# A nanobody against an IrrE N-terminal-like domain-containing protein

The target was an IrrE N-terminal-like domain-containing protein from Burkholderiales.

Target sequence: MLKLELIELADLVHPEQLVDAIIQQNPGIELPIPIEELARLAGITKIEPLESVGFEGTLIANAEKSAGAIFYSSRSPRPRQRFTIGHELGHFLLPWHRQTTFNCTAEDIGSRANKDWEIQANQFAAELLIPQKLLKPRLHKFQDPELDHVLTLAEEFGTSVTMTAHRLAEQSDYPCAFVFSKDNQVRYSVKSAHFAEQLCVWKGNSLPAGSPSRQQTSSHDEWHELDSTWWLKERRGGEFPEMVYEQTLCQEDGYKITLLAYE

Starting nanobody, numbered sequentially along its chain: QGQLVESGGGLVQPGGSLRLSCADAGSGFSTSTLAWYRQAPGKERELVARIYPSGRAKYADFVKGRFTISRDNAKSTLYLQMNSLKPEDTAMYYCARYVAAGPDGYLYWGQGTRVTVSA

Computed backbone of the complex, before any changes:
């Protein structure tokens, strides 16, 4: 049975500490994380979809944050709805989020957020939906990352592929990077702590010419071995990797995710 | 947004066969990775098989050569041929597809079709 000891949470001001405490209070918690049940235990009395328009999610709470309501876009896919609910729950639980109403746009709920409290709410949601304590054992079993691992984790945690790739990179013990692109142009990338090399492409650059990552029909289960200078900024030193390995997942509307790894 | 509709489930005796189908009304079927999952009562949902745009497939260990996943891109239909069925294969079977509306990517699920293997 889930529980929240709210008094023990009240002075935790950092999203990761707050999530760690919630997970510690629920050592038998099952996947996917029961985000609505946790929200109700926190004092959210109403969680409902809305068909309008202009906001991706909304939190309305009383001044004490003893009761609140969460609304989320009915148009969004279920994993996005779960993230939105977690985002609004973050506003409800984080001490410095003192507004009684949060109206959060699609930009606010995601990687393009630029307000500190929206960034913190996103961090809370990402960490609660894919907790480190549950993620690390799975990564340990998987060992070297591959795109199938991202798909498996996304299903298990009930999260988007993009969010899942971010969490995998953040927690991986292996050198790996994910490059996100649209129409063969880099949008951004994330690297694991062990991916020490610099990428030679960044936002606005084209994916490397001739790379399999540029092909719409690329099958993500295939590994392609490439000279590392296709992707990595060349540097002097005997430990610069000679080869890089890539997989690419093609999504709709020209979006792609490319996993890079080296030895 | 696409709809995934499973069919072909039913009651079958041990050792029997069933062929599951999943029709996908959405766009982008031919470039998507597709999968079959199953969920037995009281258990977590688990991957049965995955098929890539290349046509290559990956199977869960418990399949042991008994099932074959395939796709017909012209008909936008995913299949699972299940042979040598065992009582342990009793579950709801779901098809799944990547749907990447916007940048985020996610698995999209059908409603499922029930398979019951009993004497």
């Amino acid at each position: 049975m889930l529980k929240l000891e709210l008094i023990e949470l009240a002075d935790l001001v950092h999203p990761e500490q707050l999530v760690d405490a919630i997970i510690q209070q629920n050592p038998g918690i099952e996947l996917p994380i029961p985000i609505e049940e946790l929200a109700r235990l926190a004092g959210i009395t109403k969680i409902e979809p809305l068909e309008s328009v202009g906001f991706e999610g909304t939190l309305i709470a009383n001044a004490e944050k003893s009761a609140g309501a969460i609304f989320y876009s009915s148009r969004s896919p279920r994993p996005r709805q779960r993230f939105t609910i977690g985002h609004e729950l973050g506003h409800f639980l984080l001490p410095w989020h003192r507004q009684t109403t949060f109206n959060c746009t699609a930009e606010d709920i995601g990687s393009r957020a630029n307000k500190d409290w929206e960034i913190q709410a996103n961090q809370f949601a990402a960490e609660l939906l894919i907790p480190q304590k549950l993620l690390k054992p799975r990564l340990h079993k998987f060992q070297d990352p591959e795109l199938d691992h991202v798909l498996t984790l996304a299903e298990e945690f009930g999260t988007s592929v993009t969010m899942t790739a971010h969490r995998l990179a953040e927690q991986s013990d292996y050198p790996c990077a994910f490059v996100f692109s649209k129409d063969n142009q880099v949008r951004y990338s994330v690297k694991s702590a062990h991916f020490a090399e610099q990428l030679c492409v960044w936002k606005g650059n084209s994916l490397p010419a001739g790379s399999p990552s540029r092909q719409q029909t690329s099958s993500h289960d295939e590994w392609h071995e490439l000279d590392s200078t296709w992707w990595l900024k060349e540097r002097r030193g005997g430990e610069f990797p000679e080869m890089v390995y890539e997989q690419t997942l093609c999504q709709e509307d020209g979006y792609k995710i490319t996993l890079l790894a080296y030895e | 947004q696409g709809q995934l509709v499973e069919s072909g489930g039913g009651l079958v005796q041990p050792g029997g066969s069933l062929r599951l189908s999943c029709a996908d009304a959405g766009s982008g079927f031919s470039t998507s990775t597709l999968a079959w999952y199953r969920q037995a009562p009281g258990k977590e949902r688990e991957l049965v098989a995955r098929i890539y745009p290349s046509g290559r497939a990956k199977y869960a260990d418990f399949v042991k050569g008994r099932f074959t996943i395939s796709r017909d891109n012209a008909k936008s239909t995913l299949y699972l041929q299940m042979n040598s069925l065992k009582p342990e294969d009793t579950a709801m079977y779901y098809c799944a597809r990547y749907v990447a509306a916007g940048p985020d990517g996610y698995l999209y699920w059908g409603q499922g079709t029930r398979v019951t293997v009993s004497a």

Every structure and binding outcome here was computed rather than measured, so any of them may be mistaken.

## CDR3 and the edge of CDR2

Our first step, A100L in the binder's CDR3, was predicted to bind better. Alanine had touched only the target's Q251, whereas leucine also reached V161 and L249, probably covering a hydrophobic patch that a methyl group could not. This design became the reference, the one to build on and compare against.

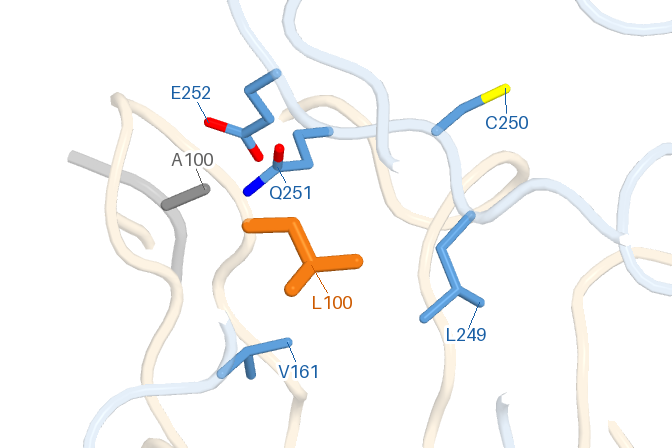
A100L is shown with the old side chain in gray, the new in orange, and target residues including V161, L249 and Q251 in blue. These views use one predicted model apiece and draw its polar contacts as dashes; the text goes by what most predictions agree on, which may be fewer bonds.

K58Y, in CDR2, ranked far lower and was dropped. The lysine had formed a salt bridge with the target's E146 and rested against D148. The variant could not be placed reliably, so we can only infer that this acidic spot favored a positive charge.

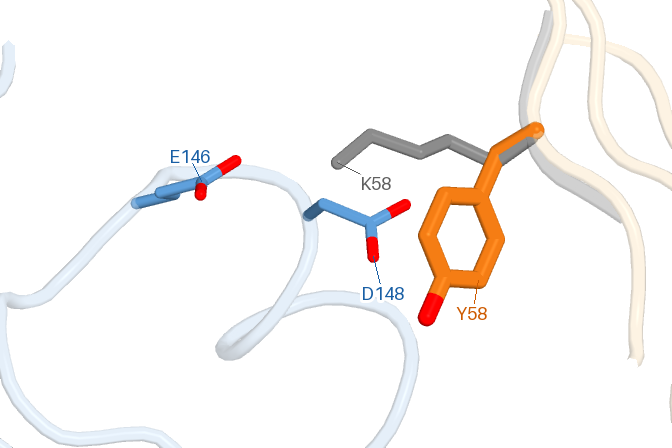
K58Y is laid onto the earlier pose beside target E146 and D148.

Back in CDR3, Y98E came out far behind in the prediction, so tyrosine stayed. Its ring had leaned on the target's L151. Glutamate gave no dependable model, plausibly because a carboxylate is costly to bury against a leucine.

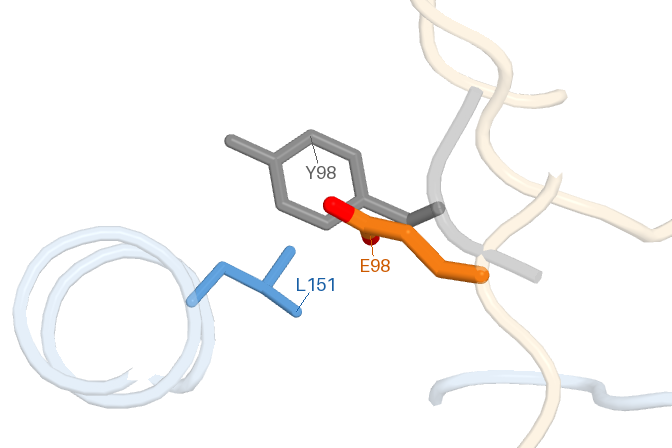
Y98E is shown next to target L151.

G102K underperformed in silico and was set aside. Glycine had only grazed the target's Q251 and Y255. Lysine lay against Y255 and formed a salt bridge with D253, while the binder's D104 gained another with target R80. These added contacts did not explain the setback.

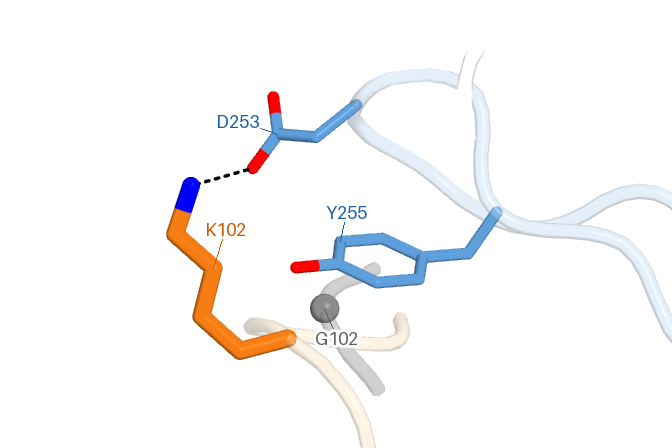
G102K is shown with target D253 and Y255.

The next change, G105E, was expected to hurt badly and was discarded. Glycine had made a backbone-to-backbone hydrogen bond with the target's V161, and with glutamate no convincing complex emerged. A negative charge may have been unwelcome so near that valine.

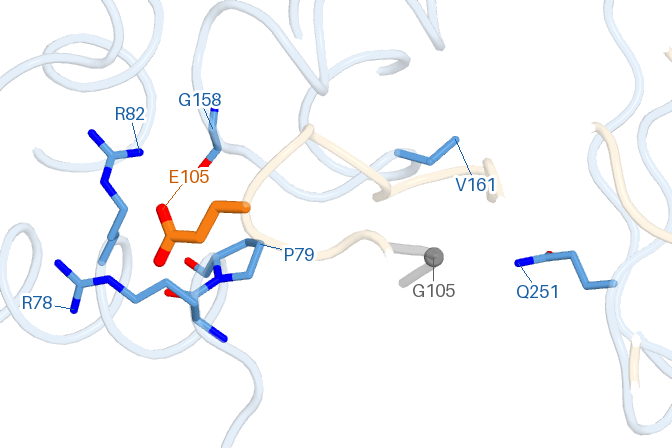
G105E is overlaid on the earlier pose near target P79, V161 and Q251.

## CDR2 and the loop around target D221

With S54Q, the binder was predicted to bind worse, and serine was retained. Serine had hydrogen-bonded to the target's S218 and D221 and touched E222. Glutamine managed only a bond to the S218 backbone, suggesting that the shorter residue fitted this loop more closely.

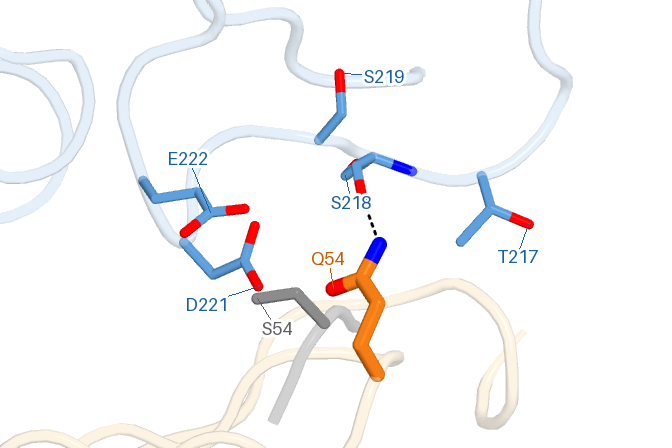
S54Q is shown with target S218, D221 and E222.

The pair R56Y and Y98N ranked far lower, and neither was kept. The binder's R56 had held target D221 through a salt bridge and a hydrogen bond to its backbone, while binder Y98 had covered target L151. The variant had no reliable placement, and this step could not divide the blame.

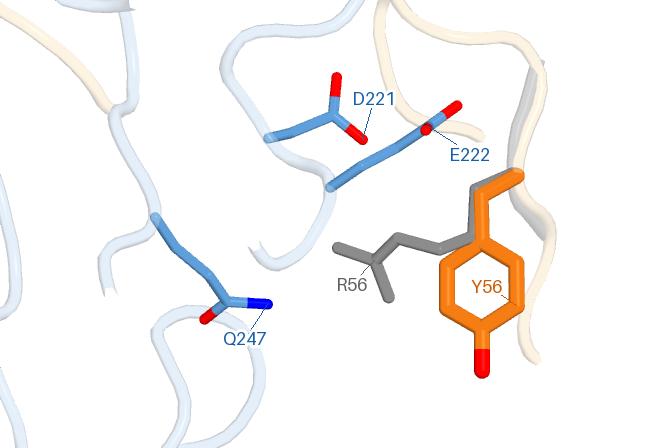
R56Y is laid onto the earlier pose near target D221, E222 and Q247.

## CDR3 and the surface around target V161

L100R together with D104F also came out far behind in the prediction, leaving the reference unchanged. Leucine had contacted the target's V161, L249 and Q251, and the aspartate's backbone had bonded to V161 and T162. The new complex was too uncertain to interpret, and either change could have been responsible.

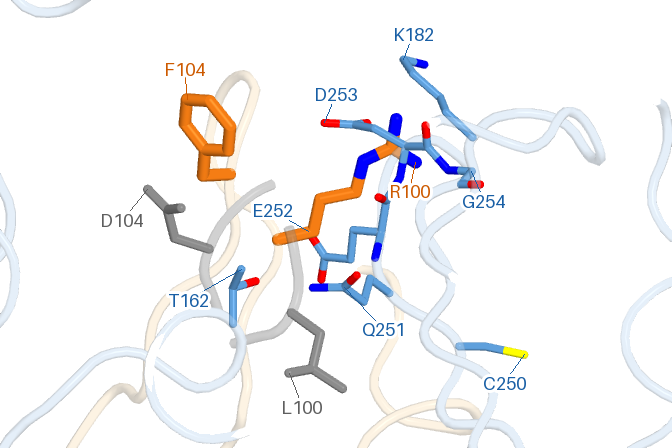
L100R and D104F are overlaid on the earlier pose with target T162, Q251 and D253.

Y98W outperformed the reference in silico. Where tyrosine had touched only the target's L151, tryptophan also reached A154, E155 and V161, so its broader ring probably covered this helical surface more fully. Nearby, the binder's D104 traded its backbone hydrogen bonds for side-chain bonds to target S160 and T162. The reference now carried A100L and Y98W.

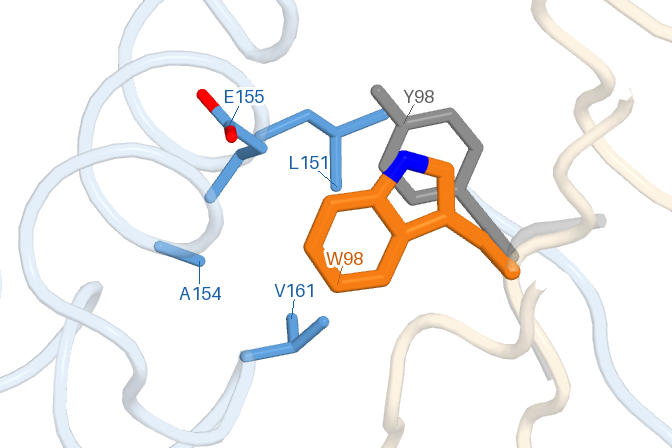
Y98W is shown against target L151, A154, E155 and V161.

## CDR2 between target D148 and D221

On its own, R56Y was predicted to bind far worse, so arginine remained. Tyrosine could not reproduce the salt bridge to target D221, and no trustworthy arrangement was found. The lost charge, the rigid ring or both might have mattered.

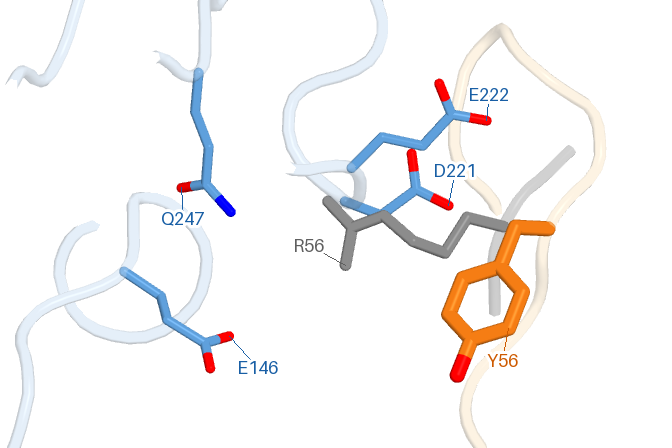
R56Y is shown with target E146, D221 and E222.

Y52I underperformed severely in silico and was dropped too. Tyrosine had done two jobs, hydrogen-bonding to the target's D148 while nestling against L151, D221 and L249. Isoleucine, with neither the hydroxyl nor the reach, presumably could not do both, though its model was too doubtful to tell us.

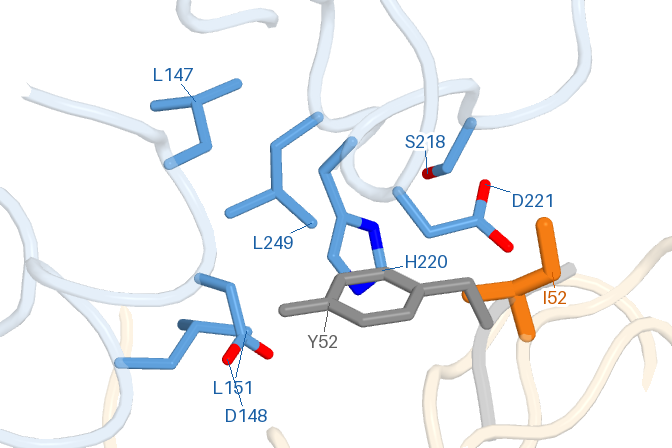
Y52I is shown among target D148, L151, D221 and L249.

Combining Y52N with the CDR3 change L100H was expected to hurt greatly, and neither went forward. The step removed that same tyrosine along with a leucine lying on target L249 and Q251. No credible complex resulted, perhaps because the more polar replacements covered these surfaces poorly, but their effects could not be separated.

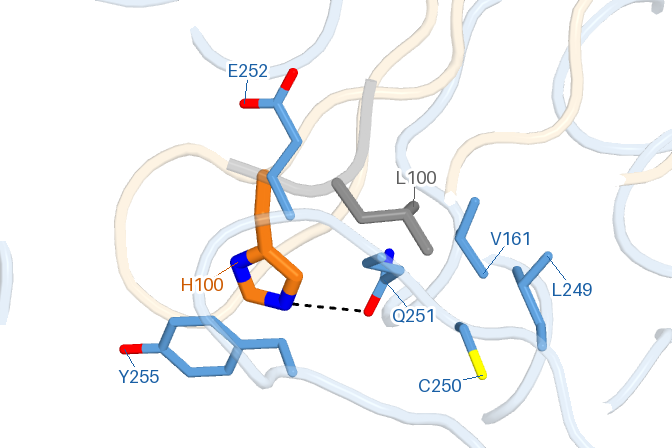
L100H is shown near target V161, L249 and Q251.

## CDR3 and the strand around target Q251

L100R paired with G105L came out ahead in the prediction. Arginine gave up the target's L249 but stretched along Q251, E252, D253 and Y255, bonding to the E252 backbone and forming a salt bridge with D253. The binder's new L105 kept the backbone bond to target V161 and settled against V161, L249 and Q251.

Notice that leucine at binder position 100 had first covered this very patch. One reading is that L105 took over the hydrophobic job and freed position 100 for polar contacts, although neither change was tested alone. Both entered the reference.

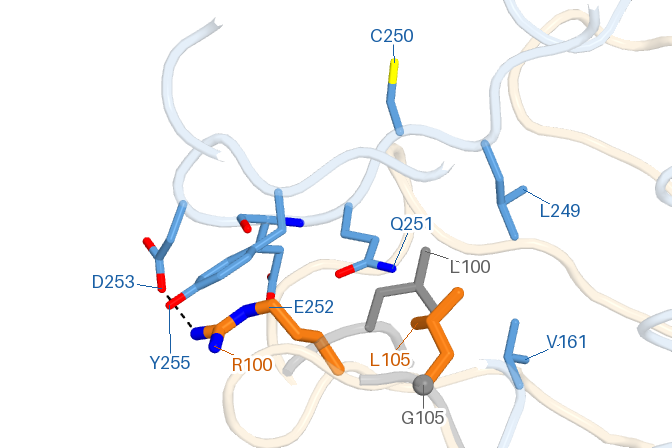
L100R and G105L are shown with target V161, L249, Q251 and D253.

## Around target L151 and D221

R56N with W98I ranked about level with the reference, which stayed in place. Asparagine lost the salt bridges to target D221 and E222 but still hydrogen-bonded to D221. Isoleucine kept target L151, exchanged A154 and V161 for L249, and bonded through its backbone to Q251. The binder also shifted, and its R45 gained a salt bridge with target E155, so gains may have offset losses.

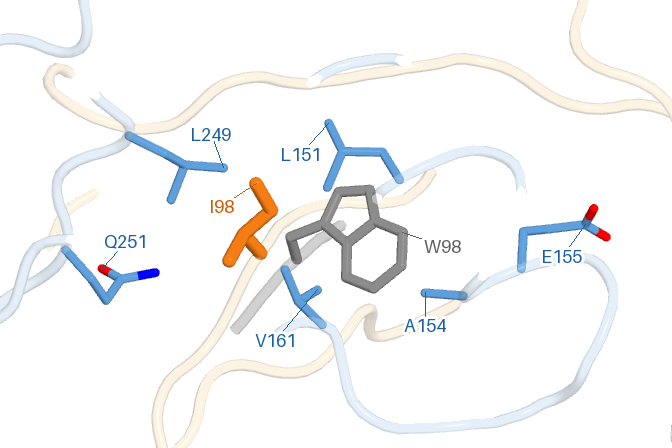
W98I is shown with target L151, A154, V161 and L249.

Y52W was predicted to bind worse and was not adopted. Tryptophan bonded to the target's H220 and still touched D221, but it lost tyrosine's hydrogen bond to D148 and its contacts with L151 and L249. The larger ring apparently served the loop at the expense of the helix and strand.

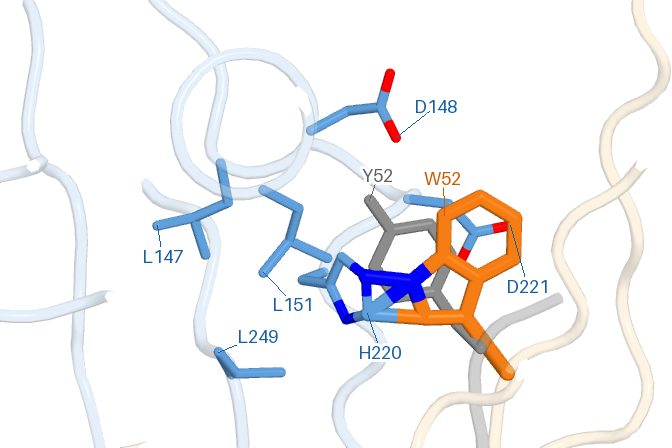
Y52W is shown among target D148, L151, H220 and D221.

## The whole interface

The best design carried Y98W, A100R and G105L. It ranked far higher than the starting nanobody, and its interface was modelled with confidence.

Final sequence: QGQLVESGGGLVQPGGSLRLSCADAGSGFSTSTLAWYRQAPGKERELVARIYPSGRAKYADFVKGRFTISRDNAKSTLYLQMNSLKPEDTAMYYCARWVRAGPDLYLYWGQGTRVTVSA

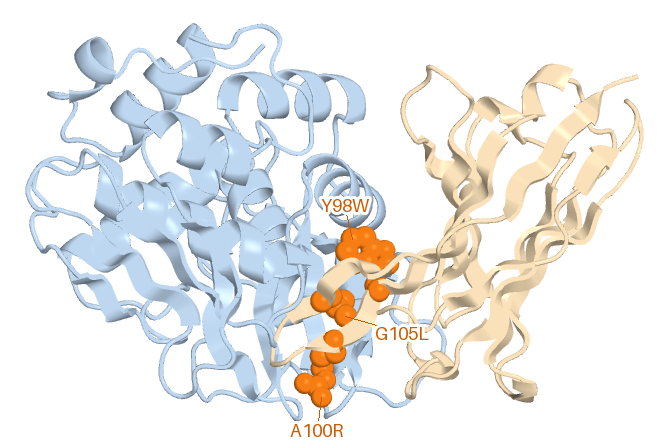
The final complex is shown with the target in pale blue, the binder in pale orange, and the side chains of Y98W, A100R and G105L as orange spheres.

So what did this target want from a binder? In CDR2, the predictions favored tyrosine at 52, a small hydrogen-bonding serine at 54, and positive charges facing the target's acids: K58 and the untested R50 near D148, and R56 near D221 and E222. Asparagine at 56 was tolerated alongside W98I.

In CDR3, they favored hydrophobic cover for the target's L151, V161 and L249, best supplied by binder W98 and L105. In that company, arginine at 100 reached target D253, while binder D104 hydrogen-bonded to target S160 and T162.

The predictions argued against glutamate at binder positions 98 or 105, tyrosine at 56 or 58, glutamine at 54, lysine at 102, and trading Y52 for isoleucine or tryptophan.